Scientist: The target is a DinB-like domain-containing protein from a Chloroflexota bacterium: MGADDFRARLSEARATLAATISKAEQQWVLGTEAKWGPRKIAEHVIADENYFANAVAAALQANGLEQQNIEAVEPQHALQLLEEMAVATDRIYGYIEDGDIDKLADIPAGQGFEQTIGGTVDFAVWHLMDHSKQISEYLNTK

The starting design is a 66-residue minibinder: QTLEKLLAAIKAAMNFIDFEGEYNYIKEKLEELKKKYDKNSEEYKEYEKALKELEEAYEEWKKENQ

The predicted pose of the binder on its target:
Amino acid sequence: MGADDFRARLSEARATLAATISKAEQQWVLGTEAKWGPRKIAEHVIADENYFANAVAAALQANGLEQQNIEAVEPQHALQLLEEMAVATDRIYGYIEDGDIDKLADIPAGQGFEQTIGGTVDFAVWHLMDHSKQISEYLNTK
Amino acid sequence: QTLEKLLAAIKAAMNFIDFEGEYNYIKEKLEELKKKYDKNSEEYKEYEKALKELEEAYEEWKKENQ
């Protein structure tokens, strides 16, 4: 229930992001540093997958992933990077056991999420979904 | 719930290179949500506090990233 449920939730959220990215080709290069467009949003959220997985790895006292610069020149490249990040981070999430869910994790969750491994996964899922919504809203307003 | 999750996103964004875009997105979202409530409501006051916290986070980020 624990670790397998976590990866399933993340996989569903990543699928939502992928579907949203797939619709963004015509507007991919739009946006600015101050008001992100689809490319920058996708790069940000994909890079953050690395961050959340590393917070889990630290809580498990295991080695994390090297933080990578994410550059997605076109939507197809973002989809490839998202899949590569999913494979890499799911290795870490796959080590979570039911007894680990309540272990403390050093994340800036405030009152929005539990400061545990379980709360970190909740945050990562929410973050994927929220930025997917951000891209969709951008596509609807141009 | 939504407010608390947006506040968590602000605090997490301070660890990211590209904070300004996240700041602007969250600011717009908080302003829109705030407008749905009466000025004297507890919800409105909570959104005002969140916007103040967001501005403080942005000023701190600017100091670190001149």

How does it sit on the target?

Colleague: All structures and binding effects here are computed predictions, not measurements. The binder's first helix lies against the target's P108 to F113 loop and its aromatic F123 and W126. In the binder's following loop, F16 meets target D48 and Y51, and D18 forms a salt bridge with target K40. On the second helix, E22 hydrogen-bonds to target H131 and Y25 to target D130, while E28 and K29 pair with target K35 and D130, respectively.

Scientist: Can the binder mutant L6->F + Y25->V be regarded as beneficial?

Colleague: No, it is predicted to be detrimental. Originally, binder L6 rests on target W126, and Y25 lies against target D130, H131 and Q134. Valine lacks tyrosine's reach and hydroxyl, which may matter, but the mutant has no reliable pose and either substitution could be responsible.

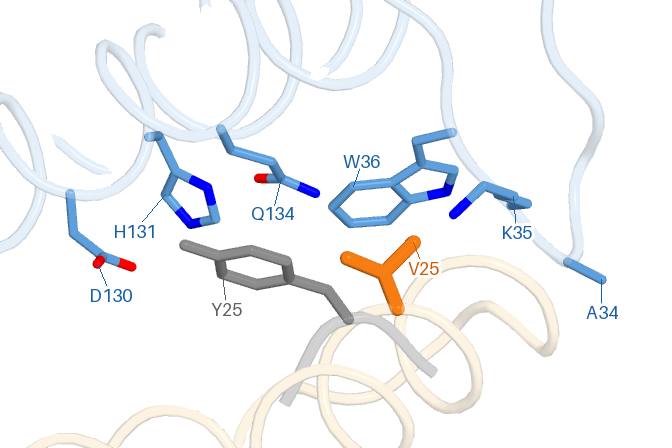
Binder Y25->V overlaid on the starting pose near target D130, H131 and Q134, with the old side chain gray, the new one orange and target residues blue. Dashes in these pictures mark polar contacts in a single prediction; a bond that most other predictions lack is treated as absent in the text.

Scientist: Should I expect E4->A + L6->M + Y25->R to leave binding intact, or change it?

Colleague: Expect a change for the worse. Binder E4 normally touches target Q111. Arginine at 25 could in principle pair with target D130, but this combination cannot be placed with confidence, so its contacts are unknown.

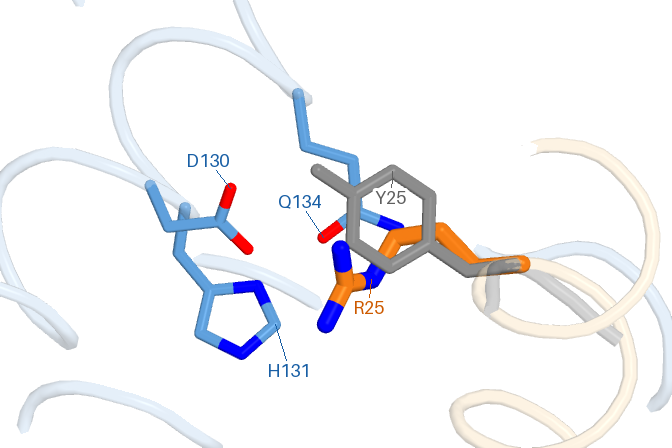
Binder Y25->R overlaid on the starting pose beside target D130, H131 and Q134.

Scientist: Does A8->S + E22->K reduce binding?

Colleague: Yes, predicted binding falls, and the pose becomes uncertain. Binder A8 starts against target A109, F113 and F123. Lysine at 22 reverses the charge of the residue bonded to target H131, a plausible cause, though not an isolated one.

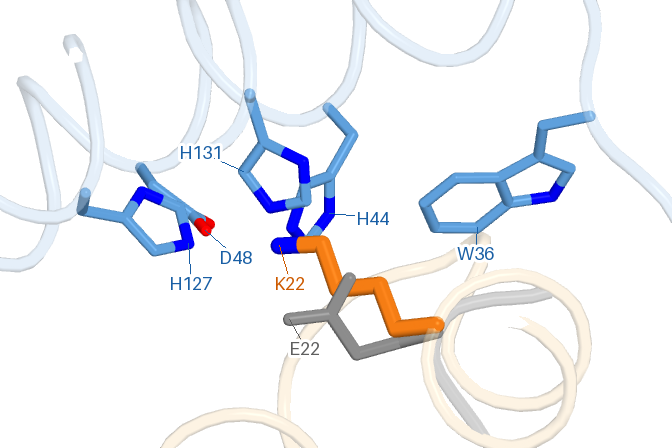
Binder E22->K overlaid on the starting pose near target H44, H127 and H131.

Scientist: Claim: E20->D + E22->L is a better predicted binder than the running best. Agree or disagree?

Colleague: Disagree; it is modelled to bind worse, without a dependable pose. Binder E20 has no stable target partner, so suspicion falls on leucine, whose side chain cannot keep E22's hydrogen bond to target H131.

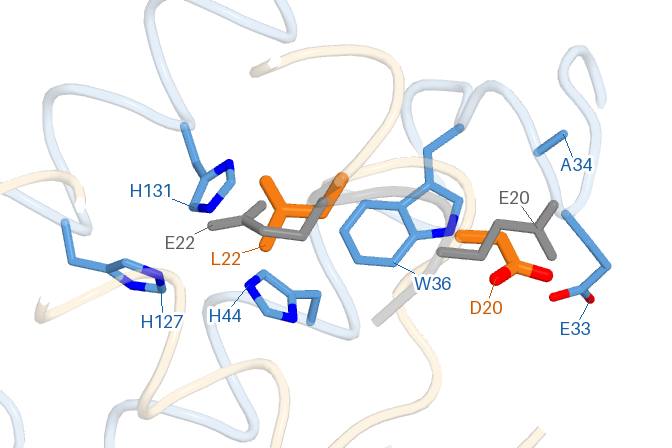
Binder E20->D + E22->L overlaid on the starting pose near target E33, H44 and H131.

Scientist: Give me a call on E22->V + Y25->F + E28->Q + K29->D: keep, cut, or indifferent?

Colleague: Cut; predicted binding worsens and no clear pose emerges. The binder's second helix gives up the groups that hydrogen-bond to target H131 and D130 and the charges that pair with target K35 and D130. Their individual costs cannot be separated.

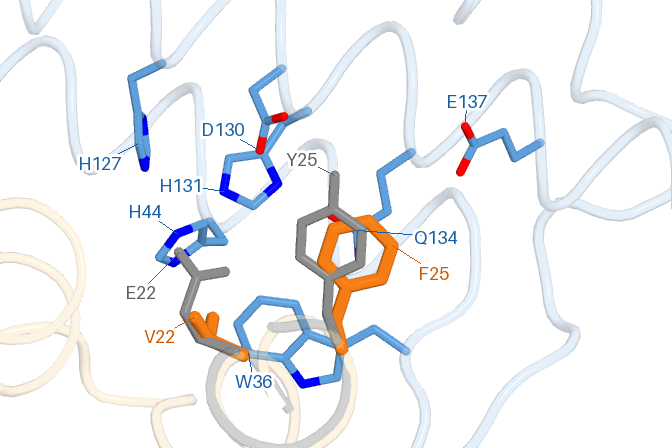
Binder E22->V + Y25->F overlaid on the starting pose near target H44, D130 and H131.

Scientist: Would E4->N + Y25->T be predicted to bind weaker than the running best, or stronger?

Colleague: Weaker, most likely, and its modelled placement is unreliable. Threonine has a hydroxyl but is probably too short to reach target D130 as tyrosine does. Altering the binder's contact with target Q111 may also contribute.

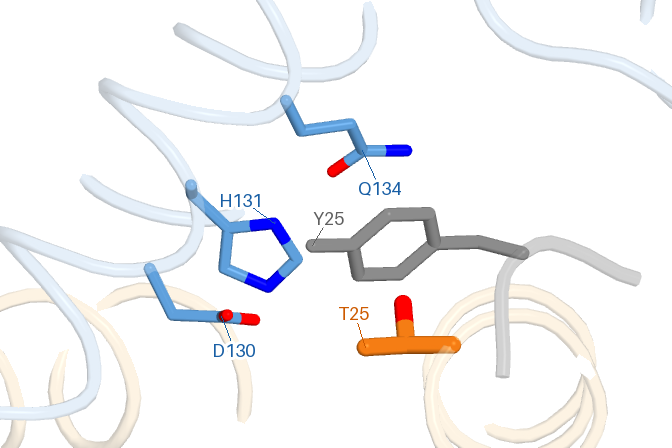
Binder Y25->T overlaid on the starting pose beside target D130, H131 and Q134.

Scientist: Can E22->M alone be regarded as beneficial?

Colleague: No, it is predicted to be detrimental. This single substitution is enough to leave the pose unresolved. Methionine offers similar length without the carboxylate, suggesting that the site by target H131 prefers an acidic or hydrogen-bonding group. The starting design remains the running best.

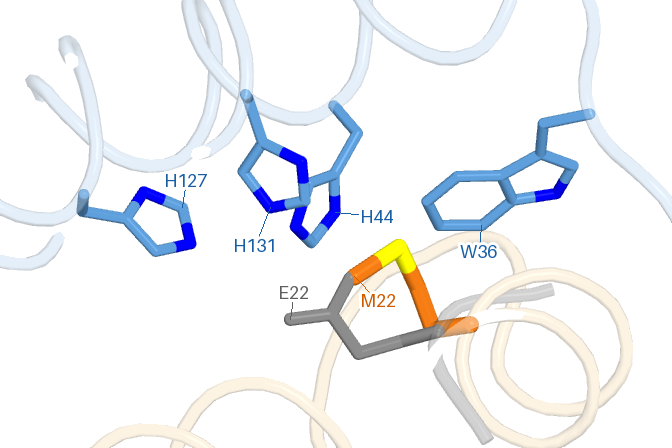
Binder E22->M overlaid on the starting pose among target W36, H44, H127 and H131.

Scientist: Should I expect E4->G + A8->S + K11->A + L33->G to change binding?

Colleague: Yes, for the better in the prediction, and this becomes the running best. Binder G4 trades packing against target Q111 for a backbone-to-backbone hydrogen bond with target G112. S8 also bonds to that residue's backbone while staying against target F113 and F123. A11 still touches target P108, and binder position 33 has no lasting contact either way. Elsewhere, binder A12 gains target P108, N15 gains target Y51, and E22 bonds to target H44. A closer fit to the target loop may explain the gain, but the four substitutions share the credit.

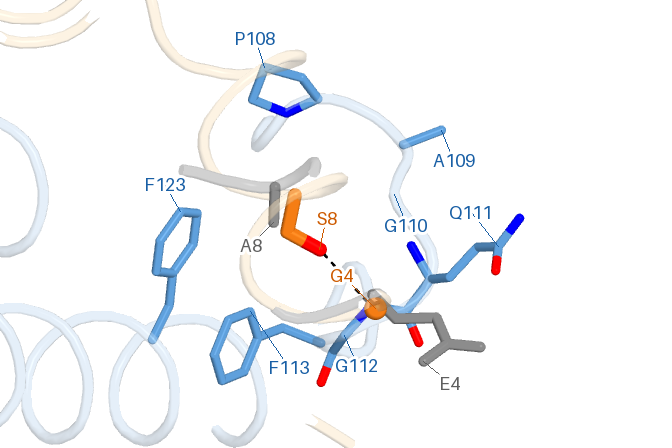
Binder E4->G + A8->S beside target Q111, G112, F113 and F123.

Scientist: Does N15->F reduce binding?

Colleague: No, predicted binding holds, and the running best keeps N15. This first-helix position switches from target Y51 to P108, while binder A12 loses P108 and E22 gains target W36. The exchanges seem to cancel.

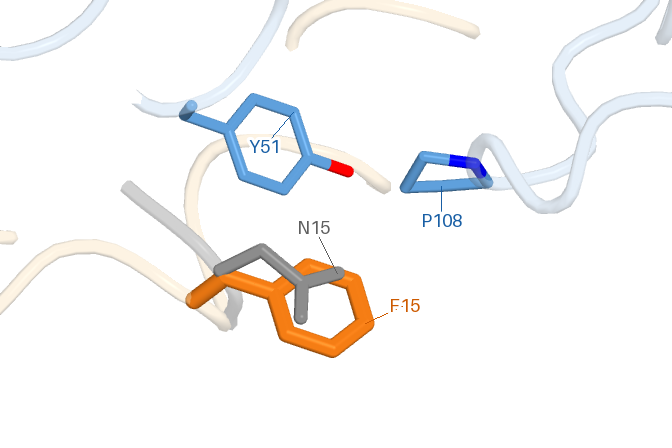
Binder N15->F with target Y51 and P108.

Scientist: Claim: T2->E + I17->S + N24->Y beats the running best. Agree or disagree?

Colleague: Agree, it is predicted to bind better, and all three carry forward. In the binder's loop, I17 only grazes the target, whereas S17 hydrogen-bonds to target H44 and D48 through both backbone and side chain. That polar match is the likeliest explanation, though not isolated. Binder Y24 keeps the contact with target A34, and E2 brings a like charge near target D130.

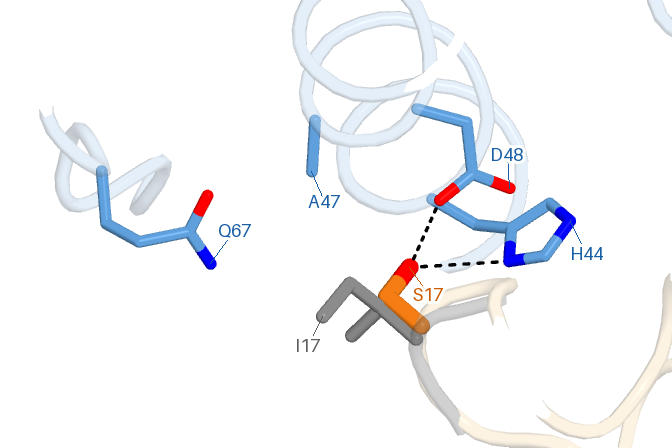
Binder I17->S with target H44, A47, D48 and Q67.

Scientist: Your call on A11->T + D18->S: keep, cut, or indifferent?

Colleague: Cut; predicted binding worsens sharply. Binder T11 meets target P108 more fully than alanine, but S18, although still against target W36, loses the salt bridge to target K40. Binder F16 also loses target F123, and S17 loses a hydrogen bond to target D48. Removing the charge may unsettle the whole loop.

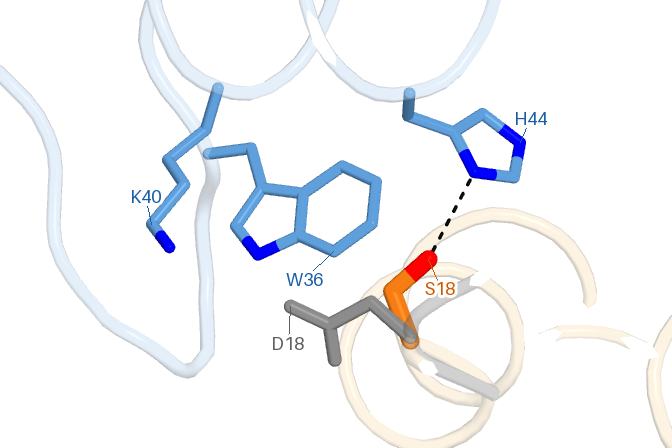
Binder D18->S with target W36, K40 and H44.

Scientist: Would you expect L7->A + S8->E + Y24->R + Y25->S to bind weaker, or stronger?

Colleague: Much weaker, by the prediction, with no trustworthy pose. Binder S8 sits against target F113 and F123, where a larger, charged glutamate probably fits poorly. The mutant also replaces binder L7 against target Q111, Y24 against target A34 and Y25 against target D130, so the damage could have several sources.

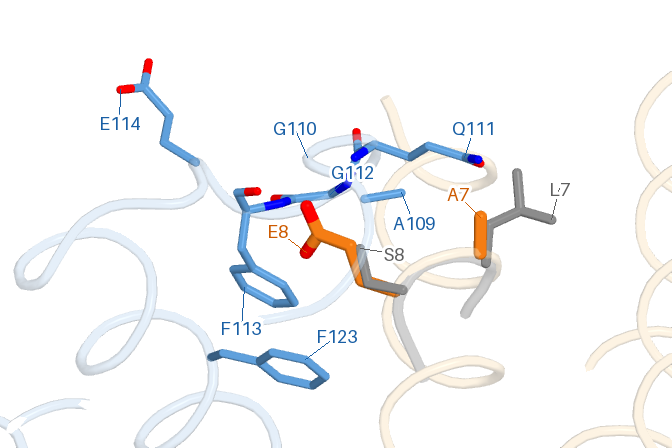
Binder L7->A + S8->E overlaid on the earlier pose near target Q111, G112, F113 and F123.

Scientist: Can S8->A + S17->K be regarded as beneficial?

Colleague: No, it is computed to be detrimental. Binder A8 packs against target A109, F113 and F123 but lacks serine's bond to target G112, and K17 loses the bonds to target H44 and D48. Binder L6, L7 and A12 also lose packing. Either serine, or both, may help seat the binder.

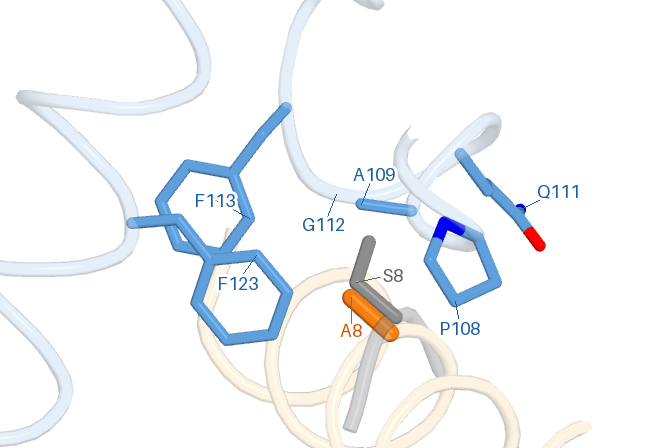
Binder S8->A with target A109, G112, F113 and F123.

Scientist: Should I expect E46->R + A57->V to leave binding intact, or change it?

Colleague: Expect a change for the better; both join the running best. They sit on the binder's third helix, without persistent target contacts before or after, and binder Y25 loses its bond to the backbone of target D130. The contacts do not explain this gain.

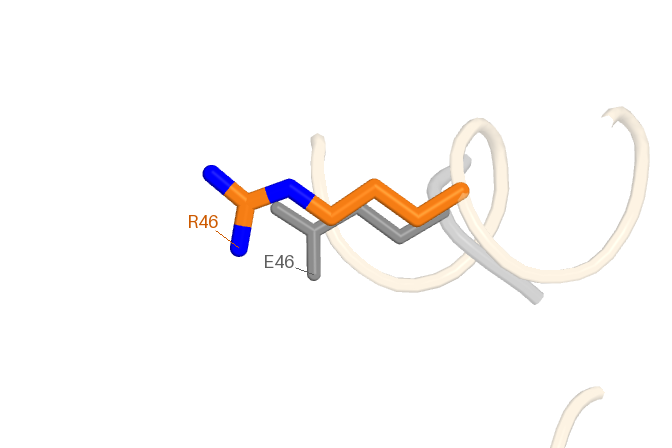
Binder E46->R, with no target residue near enough to draw.

Scientist: Does K5->P + S17->T reduce binding?

Colleague: No, it increases predicted binding, and both are kept. Binder P5 covers target F113 and W126 as lysine does, and proline is often tolerated near a helix's start. T17 preserves hydrogen bonding to target H44 and D48 and adds packing against target A47, plausibly through its extra methyl group. Either could supply the gain.

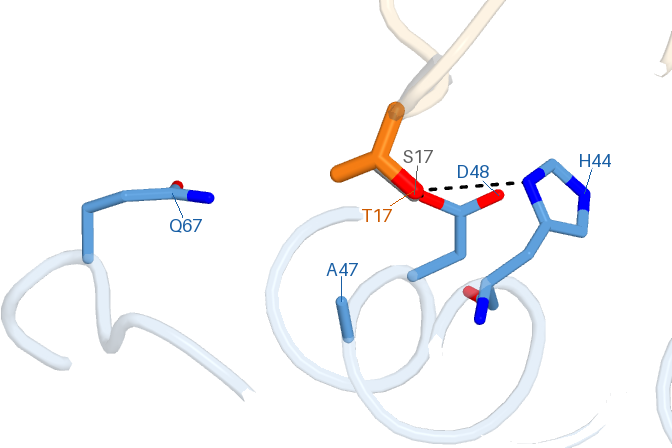
Binder S17->T with target H44, A47, D48 and Q67.

Scientist: Claim: E20->V improves on the running best. Agree or disagree?

Colleague: Agree, it is modelled to bind better and carries forward. Glutamate at this second-helix position has no regular partner, whereas valine rests against target E33. The benefit may come from that packing, from removing a negative charge near an acidic residue, or both.

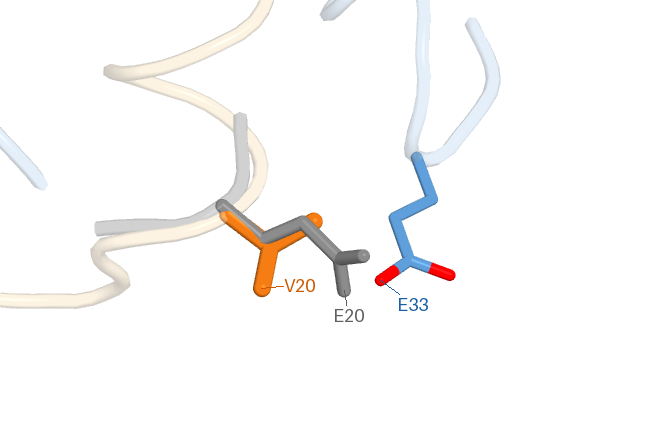
Binder E20->V beside target E33.

Scientist: Give me a call on G4->D + R46->E: keep, cut, or indifferent?

Colleague: Indifferent; predicted binding is about flat, so neither is adopted. Binder D4 retains the backbone bond to target G112 and adds contact with target Q111, which R46 only brushes and E46 leaves. Unless their effects offset each other, neither G4 nor R46 seems essential.

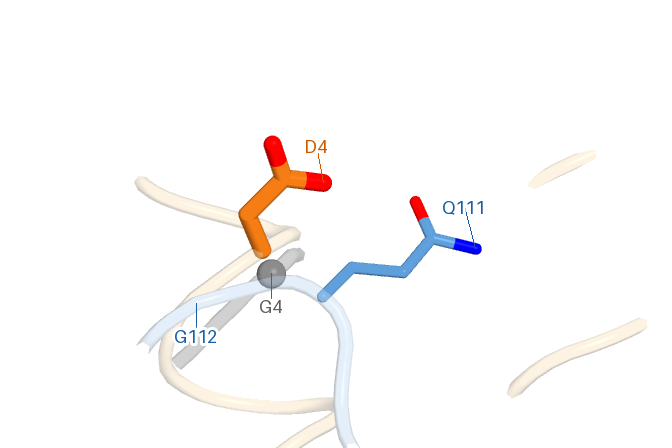
Binder G4->D with target Q111 and G112.

Scientist: Would you expect S8->Q + A9->S + D18->W to bind weaker, or stronger?

Colleague: Far weaker, according to the prediction. Binder Q8 bonds to the backbone of target P108, G112 and F113, position 9 shifts from target W126 to F123, and W18 touches target H44 as well as W36. However, binder G4 loses its bond to target G112, L7 loses target Q111, and A12 loses target F123. The larger side chains may gain their contacts by displacing the first helix.

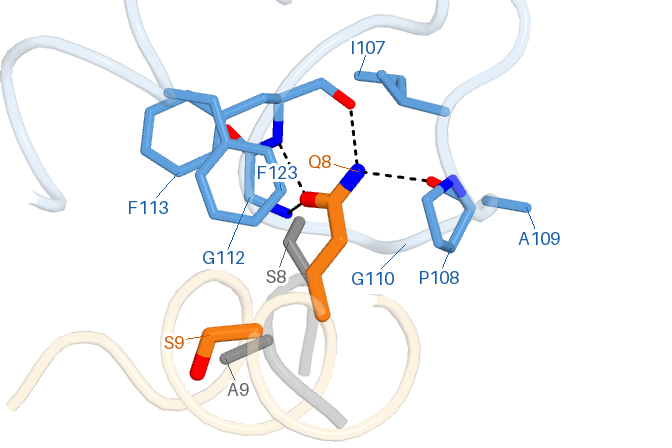
Binder S8->Q + A9->S with target P108, G112, F113 and F123.

Scientist: Can E22->D be regarded as beneficial?

Colleague: Yes, it is predicted to be beneficial, and it is kept. Binder D22 stays against target H44 but lacks glutamate's hydrogen bond to it, so the contacts alone do not explain the gain. A shorter acid may simply fit better beside the target's histidines.

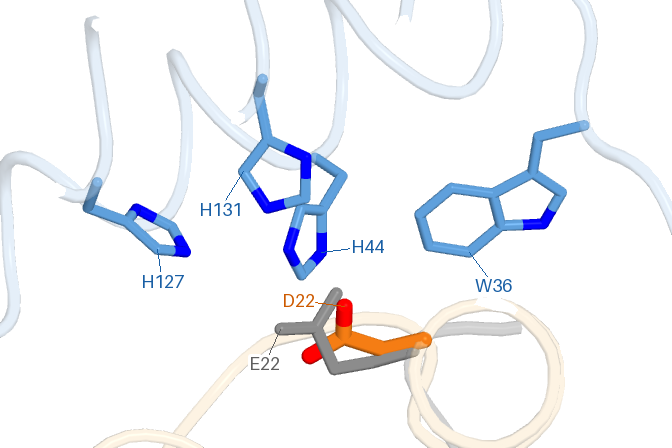
Binder E22->D among target W36, H44, H127 and H131.

Scientist: Which design is best overall?

Colleague: That mutant, which has a confidently modelled interface and is predicted to bind far better than the start: QELGPLLSAIAAAMNFTDFVGDYYYIKEKLEEGKKKYDKNSEEYKRYEKALKELEEVYEEWKKENQ

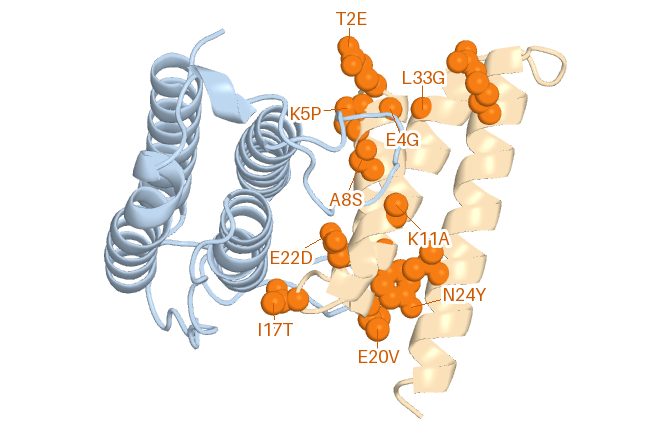
The final complex, with the target pale blue, the binder pale orange and side chains that differ from the start as orange spheres.

Scientist: What does this target want from a binder?

Colleague: The predictions favor a first helix that lies close to the target, with compact residues at binder 5, 8, 9 and 12 against target F113, F123 and W126, flanked by leucines at 6 and 7. The backbone of binder position 4 and a serine at 8 hydrogen-bond to the target loop around G112.

In the binder's loop, they favor aromatic F16 against target Y51, F52, F123 and H127, a small hydroxyl residue at 17 for target H44 and D48, and aspartate at 18 for target K40. On the second helix, they favor valine at 20 beside target E33 and a short acid at 22 beside target H44, the preferences best supported by single substitutions. Binder Y25 and K29 engage target D130, and E28 pairs with target K35.

They disfavor a hydrophobic residue at binder 22. With less certainty, because those substitutions come in groups, they also argue against lysine at 17 or 22, long side chains at 8, and replacing D18 or Y25. Extra contacts appear to be a poor bargain when they disturb the seating of the first helix.